Reading the interface of a minibinder against a DUF892 family protein

The starting design is a 79-residue minibinder that lays its second and third helices against a helical face of its target, a bacterial DUF892 family protein. All structures and outcomes here are computed predictions that have not been checked by experiment.

Target sequence: MKSFNSVEDFKSRLAHIDCAIGYLEQMEEILPGKHSAEKLPQLLSLKQALTHSGIKGRFQESMRKARETTSTMAKVNYATSAQAILSEGLKLGLDEKSLTDEIEEANDFINQLQYDEYLAKASKEEEKGNMKGAIDQYQVALYFLKMTHMGSKKQDALVNEIENKLQELYN

Starting binder: MSDDEEFEALLEAFEEAVEREAERLRPKGAITDDEALRILRRIHPKVAGKRKVSSSQKNRITSAFVRVMRRNGIELRPS

Predicted complex (target, then binder):
Amino acid sequence: MKSFNSVEDFKSRLAHIDCAIGYLEQMEEILPGKHSAEKLPQLLSLKQALTHSGIKGRFQESMRKARETTSTMAKVNYATSAQAILSEGLKLGLDEKSLTDEIEEANDFINQLQYDEYLAKASKEEEKGNMKGAIDQYQVALYFLKMTHMGSKKQDALVNEIENKLQELYN
Amino acid sequence: MSDDEEFEALLEAFEEAVEREAERLRPKGAITDDEALRILRRIHPKVAGKRKVSSSQKNRITSAFVRVMRRNGIELRPS
């Protein structure tokens, strides 16, 4: 199946499916159990599959833009837009389990950006010779990291990095 | 009340809660990072409840915690 990245193609296919669903629902009122019993489950399944594919495609495009832009503000905006696309999918009836990887990806990306900002600020303070200010930024990073959840092995690696840095600066 | 004003009120309430903890901790003078995290995890849901907090807002809450503890003379040490 070709990638479903075109918003216009997605909308057109959904509109056709919704029209067919409406027609079958009207027929069920007139002649229960005939055409609607055979076709309606197939159309509802197709609608869910197209919605899921469209949401994932839009999510991946927004995350691609987040990775490609150089501005931290733009990265946050694109990743936040990706999260909004997932929320739209849930409102359209998609199962949260079907979007677990995407939800985690966007959350980890945004949290990684904030973590990187703490490290950059701490590094700048070290370069200035302000060790107290650097320690403060590393401690904020540590507490932020432990108050959020990223993938468990990724989180452990980042926590170890910060704790080693703090130990180094206290000595 | 706007979302920004609601967060500022939350942040003020959070800072007041941290001030109370810092006053209680004054005789110790220092806590480890593990102890600080336990306090932070206890206070945050009491003040925020079920409110969803953005990454930027989490940054401000975490920074306020460290600032208020240091302002009250509580040293934050590696665990």

Residue numbers above 79 always belong to the target. From binder helix 2, Asp33, Ala36 and Leu37 meet Tyr143, while Leu40 and His44 rest on Met147. Helix 3 runs past Tyr118, Phe144, Tyr143, Val140 and Asp136, and the binder's tail reaches Gln139 and Tyr170. Each round makes substitutions in the baseline, the best binder so far.

Round 1. Is predicted binding better or worse with V66E and R77Y?

Result: Far worse, most likely, and the baseline stays. Val66 in helix 3 lies against Val140 and Tyr143, whereas Arg77 in the tail strand only grazes Gln139 and Tyr170. The variant cannot be placed reliably. Putting a charge on a hydrophobic patch is a plausible cause, though the two substitutions are not separated.

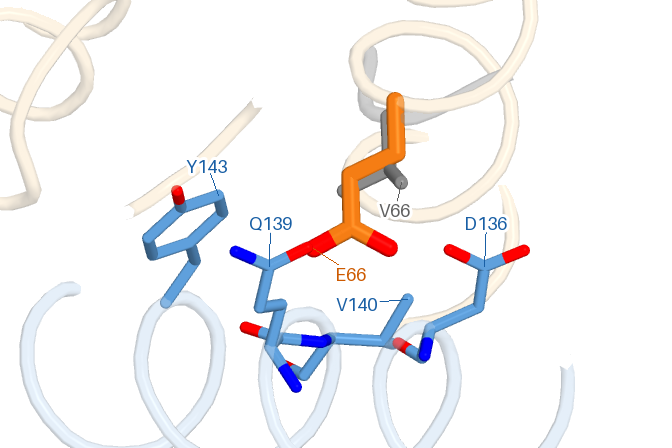
V66E, overlaid on the earlier design's pose near Val140 and Tyr143, with the old side chain gray, the new one orange and target residues blue. These views use one predicted model apiece and draw its polar contacts as dashes; only those that persist from model to model count as bonds in the text.

Round 2. Would S55D with R77L be expected to help or hurt the interaction?

Result: Hurt, so neither is kept. Ser55 in helix 3 only brushes Ile110, Asn111 and Phe144. Asp55 settles against Asn111, Leu77 against Tyr170 and Arg70 against Asp136, but Lys58 loses Phe144. That loss, or an acid near nonpolar side chains, may outweigh the gains.

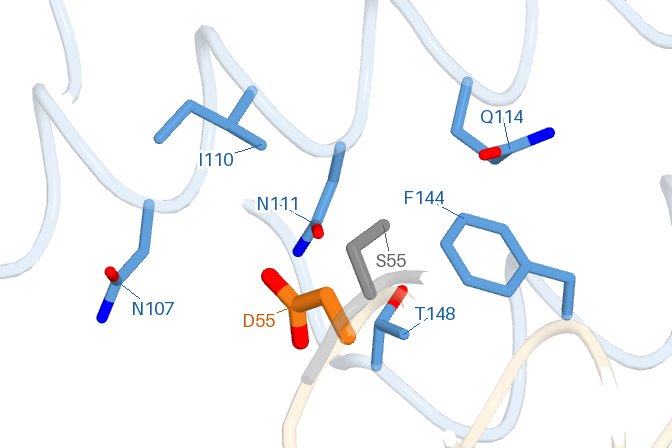
S55D beside the target's Ile110, Asn111 and Phe144.

Round 3. Suppose you could order the F65L, R70D variant. Is it predicted to bind better or worse than the baseline?

Result: Worse; predicted binding drops sharply, and the pair is discarded. In helix 3, Phe65 contacts Tyr143 and Arg70 forms a salt bridge with Asp136. No dependable pose emerges for the variant. Leucine gives up the aromatic ring and aspartate sets acid against acid, so either could be responsible.

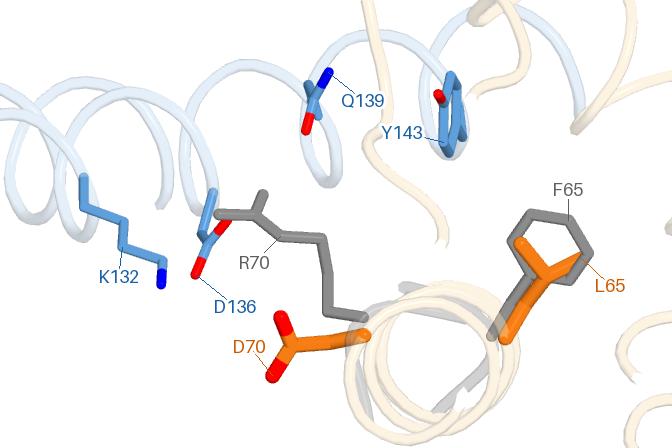
R70D and F65L, overlaid on the earlier design's pose near Asp136 and Tyr143.

Round 4. If the D33Q, L76E variant were built, would it be expected to beat the baseline?

Result: Probably not; it falls far short and is dropped. Asp33 touches Leu142 and hydrogen-bonds to Tyr143, while Leu76 in the tail strand bonds to Gln139 through its backbone. The variant's placement is uncertain. Longer glutamine may miss the tyrosine, and glutamate may unsettle the strand.

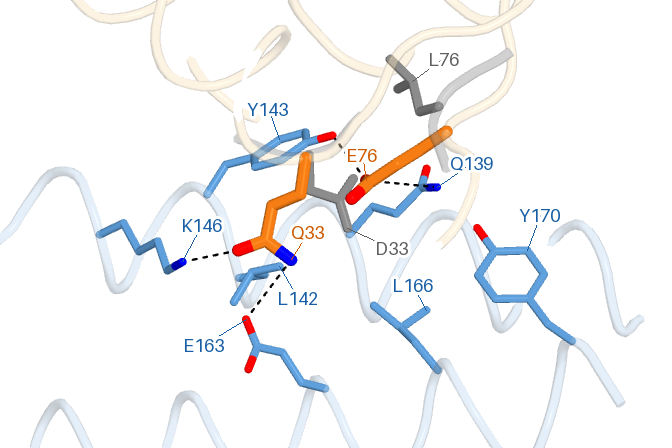
D33Q and L76E near the target's Gln139, Leu142, Tyr143 and Tyr170.

Round 5. Does modelled binding get better or worse with D33N and F65M?

Result: Worse, most likely, so the baseline holds. Both original residues contact Tyr143, and without them the model finds no convincing arrangement. Asparagine keeps aspartate's size but loses its charge, and methionine replaces a flat ring with a flexible chain. Either may loosen the grip on the tyrosine.

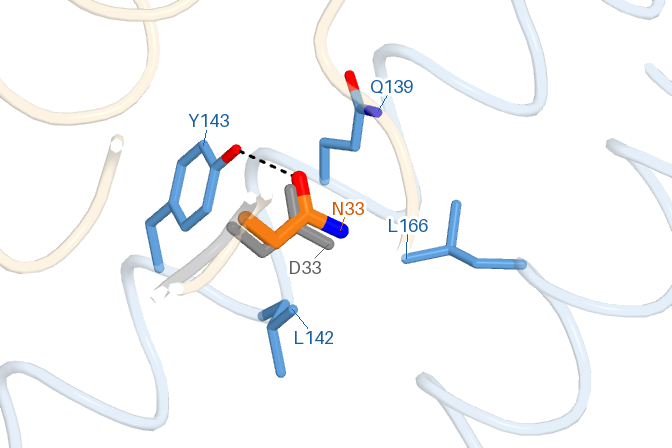
D33N beside the target's Gln139, Leu142 and Tyr143.

Round 6. Would T62I with L76E help or hurt predicted binding?

Result: Hurt, and badly; both are left behind. Thr62 in helix 3 sits against Tyr143 and Phe144, where the larger isoleucine might be crowded, but there is no trustworthy pose to inspect. L76E, in the strand that meets Gln139, has now appeared in two large predicted losses, making it a suspect too.

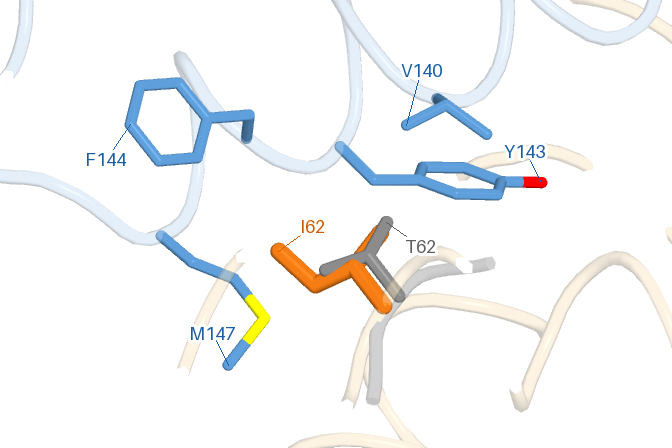
T62I among the target's Val140, Tyr143, Phe144 and Met147.

Round 7. You are considering the D33N, L37Q variant. Should you expect stronger or weaker binding than the baseline's?

Result: Much weaker, by prediction, and it is not kept. Leu37 covers Tyr143 and Lys146, one helical turn from Asp33. The variant has no well-defined position on the target. Polar glutamine probably suits that surface poorly, although D33N also alters a partner of Tyr143.

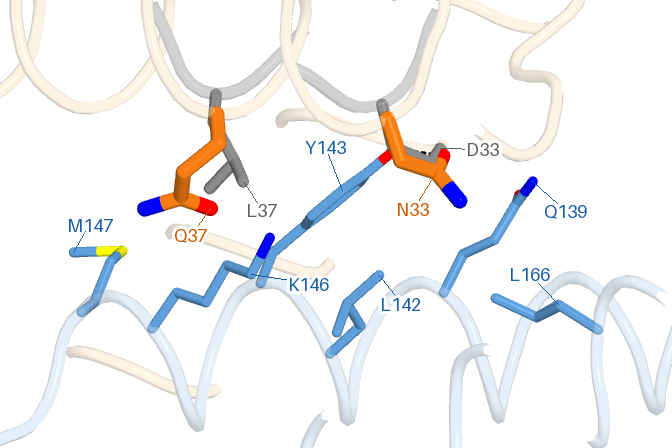
D33N and L37Q near the target's Leu142, Tyr143 and Lys146.

Round 8. Would a variant carrying S56Q and K58L beat the baseline in predicted binding?

Result: Most likely, yes, and it becomes the baseline. In helix 3, Ser56 has no lasting contact, and Gln56 only skims the target's Val76. Lys58 touches Phe144, while Leu58 reaches Met147 and Thr148 as well. Leu40 also gains Tyr143, and Val66 gains Asp136. Replacing a charge with a hydrophobic group beside phenylalanine and methionine is the likelier explanation, though it is not tested alone.

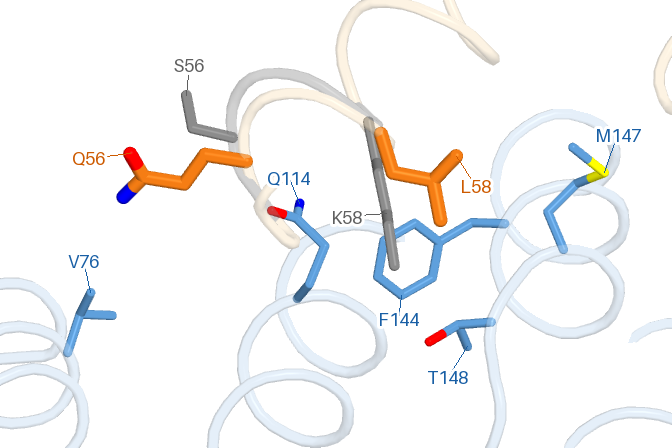
K58L and S56Q with the target's Val76, Phe144, Met147 and Thr148.

Round 9. Is binding predicted to improve or worsen with L37A and E75M?

Result: It most likely worsens greatly, and the round 8 baseline stays. Alanine removes most of the side chain that covers Tyr143 and Lys146, while Glu75 in the tail strand has only a glancing contact with Tyr170 to lose. The variant's pose is unreliable, but round 7 also suggests that position 37 needs hydrophobic bulk.

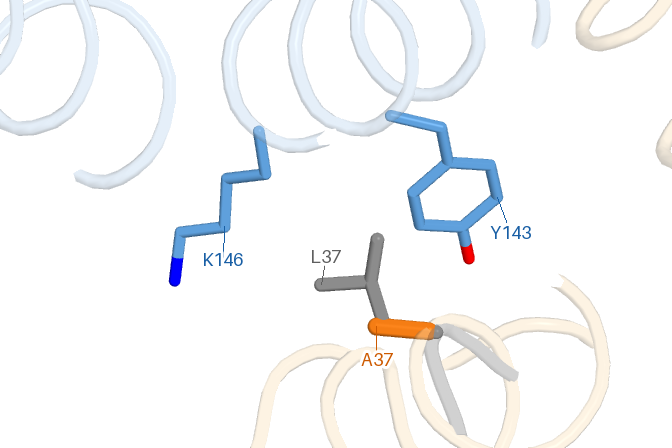
L37A, overlaid on the earlier design's pose near Tyr143 and Lys146.

Round 10. Would K28L with K46E help or hurt the modelled interaction?

Result: Neither, really, and they are not adopted. Position 28 in helix 1 and position 46 in helix 2 make no lasting target contact before or after, which probably explains why even a charge reversal is tolerated. Pro78 picks up Leu166 without evident benefit.

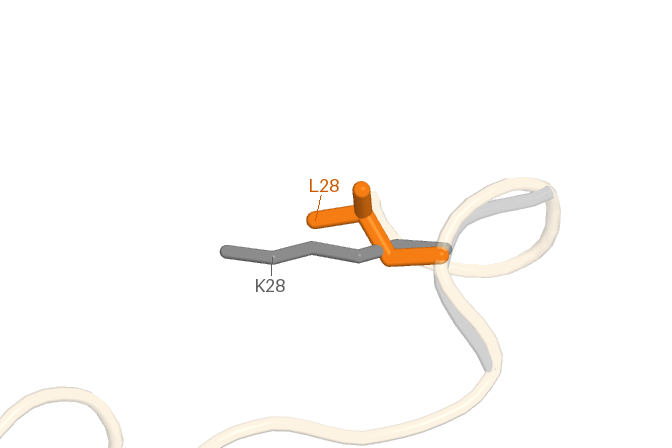
K28L, with no target residue close enough to be drawn.

Round 11. Before ordering the S55A, N59G variant, would you expect it to bind better or worse than the baseline?

Result: Better; predicted binding improves, and this is the new baseline. Ser55, which by now touches Phe144 and hydrogen-bonds to Asn111, becomes an alanine resting on Gln114 and Phe144. Asn59 contacts Gln114, Tyr118 and Phe144 and hydrogen-bonds to Tyr118; Gly59 retains only a bond to Tyr118, through its backbone. Leu58 loses Thr148. Smaller residues may let helix 3 seat more snugly, but neither substitution can take sole credit.

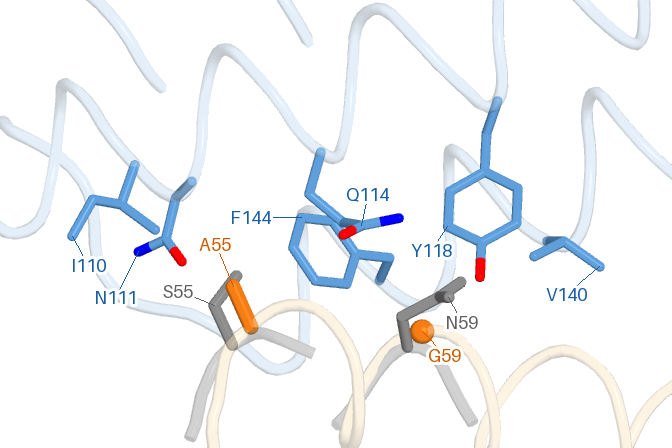
N59G and S55A near the target's Asn111, Gln114, Tyr118 and Phe144.

Round 12. If built, would the H44N, T62V variant be expected to outdo the baseline?

Result: Probably not; they would be even, so the baseline stays. Asn44 keeps the Met147 contact of His44. Val62, similar in shape to threonine, keeps Tyr143 and trades Phe144 for Val140. Leu37 and Arg41 gain Met147, while Ser63 loses Val140. The hydroxyl at position 62 thus seems dispensable.

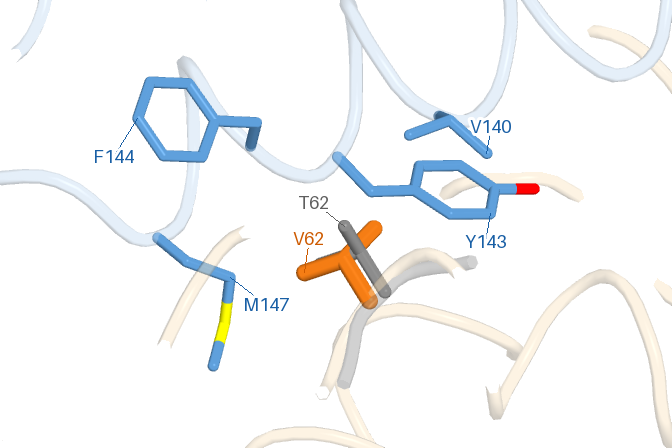
T62V among the target's Val140, Tyr143 and Phe144.

Round 13. Does predicted binding rise or fall with S63D and E75D?

Result: Most likely neither, and the pair is set aside. Asp63 in helix 3 leans on Val140 as serine does, and Asp75 grazes Tyr170 as glutamate does. Position 63 may be exposed enough for its new charge to stay in water.

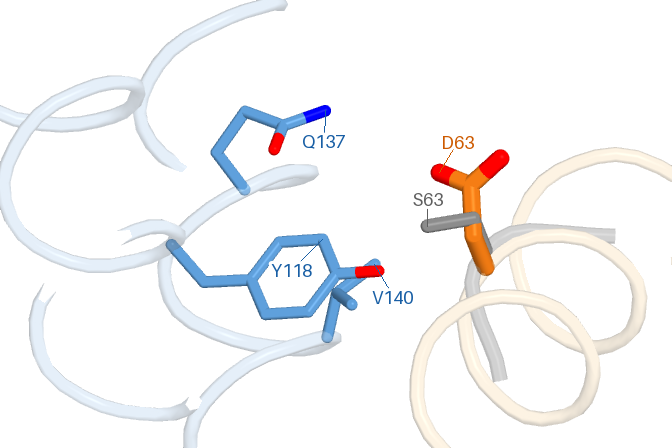
S63D near the target's Tyr118, Gln137 and Val140.

Round 14. Are L40W and E75V predicted to help or hurt?

Result: Hurt, so neither carries forward. Leu40 rests on Met147, and Trp40 adds Tyr143, while Val75 loses the faint touch on Tyr170. Leu37 and Arg41 gain Met147 and Leu58 regains Thr148, but Asp33 loses Leu142, His44 loses Met147 and Ser63 loses Val140. The bulky ring may be pushing its neighbors out of place.

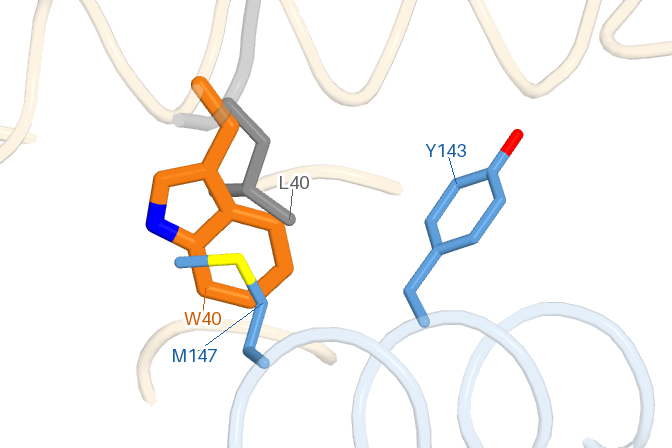
L40W beside the target's Tyr143 and Met147.

Round 15. You are weighing an order for the L37I, R41N variant. How does its predicted binding compare with the baseline's?

Result: It is about the same, and the baseline stands. Ile37 preserves leucine's contacts with Tyr143 and Lys146, consistent with a need for hydrophobic bulk. Arg41 in helix 2 hydrogen-bonds to the backbone of Lys146, whereas Asn41 merely brushes Met147, so that bond appears optional.

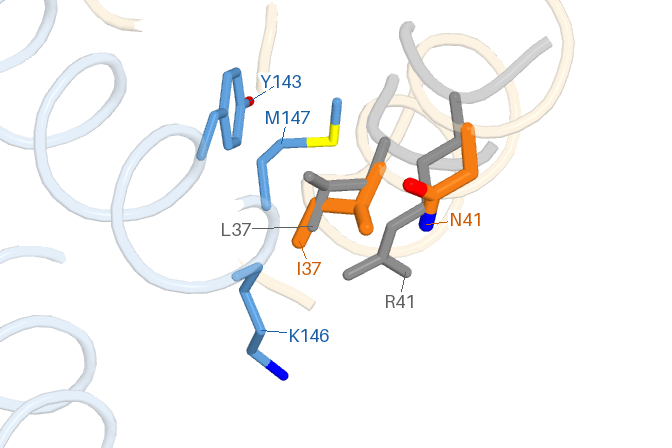
L37I and R41N near the target's Tyr143, Lys146 and Met147.

Round 16. Would a binder made with R70N and E75M be predicted to beat the baseline?

Result: Probably not; they would be level, and neither is retained. Arg70's salt bridge to Asp136 and hydrogen bond to Gln139 give way to hydrogen bonds from Asn70 to Lys132 and Asp136, which may compensate. Met75 drifts off Tyr170, and Ser63 loses Val140. That E75M is tolerated here points further toward L37A as the cause in round 9.

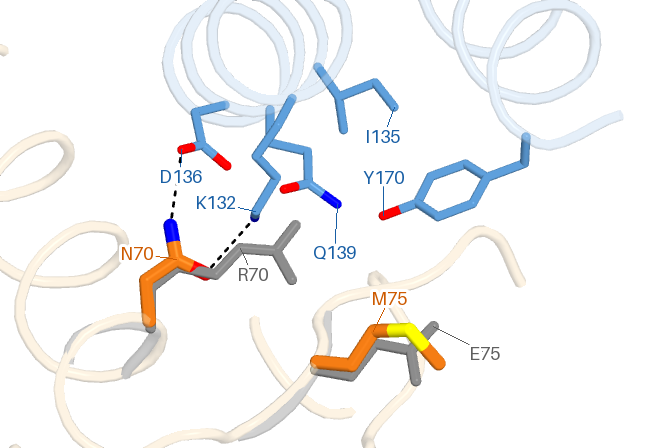
R70N and E75M near the target's Lys132, Asp136, Gln139 and Tyr170.

Round 17. Is computed binding better or worse with A55I and P78W?

Result: Far worse, most likely, and both are dropped. Ile55 keeps alanine's contact with Phe144 but swaps Gln114 for Asn107, Ile110 and Asn111. In the terminal loop, Pro78 touches Tyr170, and Trp78 extends to Glu163, Leu166 and Gln167 too. Ser63 loses Val140. These broader contacts do not explain the decline, though extra bulk might hinder close seating.

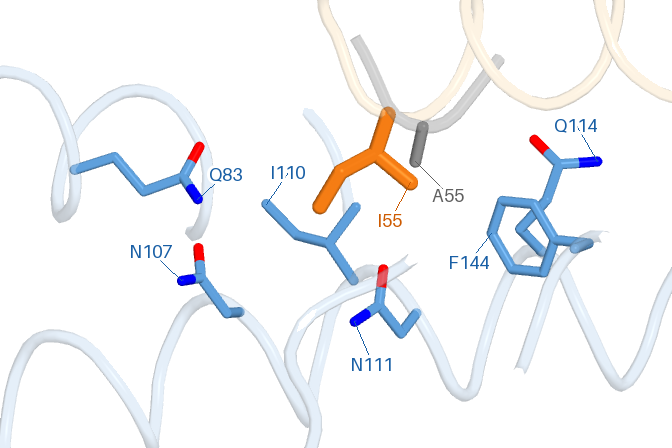
A55I near the target's Asn107, Ile110, Asn111, Gln114 and Phe144.

The best design overall is the round 11 baseline, carrying S55A, S56Q, K58L and N59G. It has a confidently modelled interface and is predicted to bind far better than the start.

Final binder: MSDDEEFEALLEAFEEAVEREAERLRPKGAITDDEALRILRRIHPKVAGKRKVSAQQLGRITSAFVRVMRRNGIELRPS

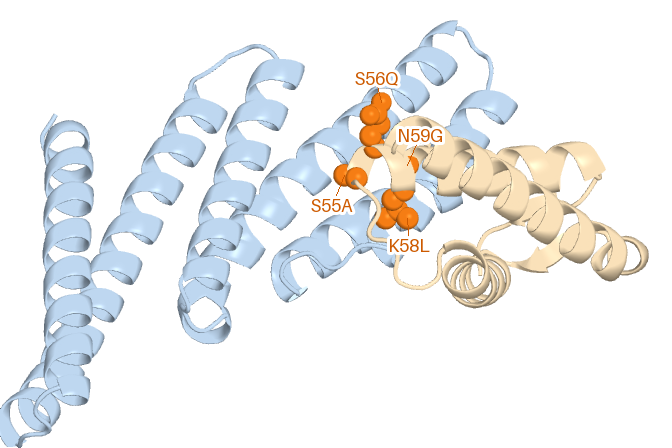
The final complex, with the target pale blue, the binder pale orange and side chains that differ from the start as orange spheres.

The predictions favor a binder that surrounds the target's Tyr143 and covers nearby Val140, Phe144 and Met147. That means aspartate at binder position 33, leucine or isoleucine at 37, leucine at 40 and 58, threonine or valine at 62, phenylalanine at 65 and valine at 66. They also favor small residues at 55 and 59, facing Gln114 and Tyr118, a hydrogen-bonding partner for Asp136 at 70, and keeping Leu76, whose backbone meets Gln139 and Tyr170. Positions 28, 41, 44, 46, 63 and 75 appear more forgiving.

The predictions disfavor acids at 55, 66, 70 and 76, amides at 33, a small or polar residue at 37, loss of the ring at 65, and added bulk at 40, 55, 62 or 78. Since every substitution is tested with a partner, these preferences remain inferences.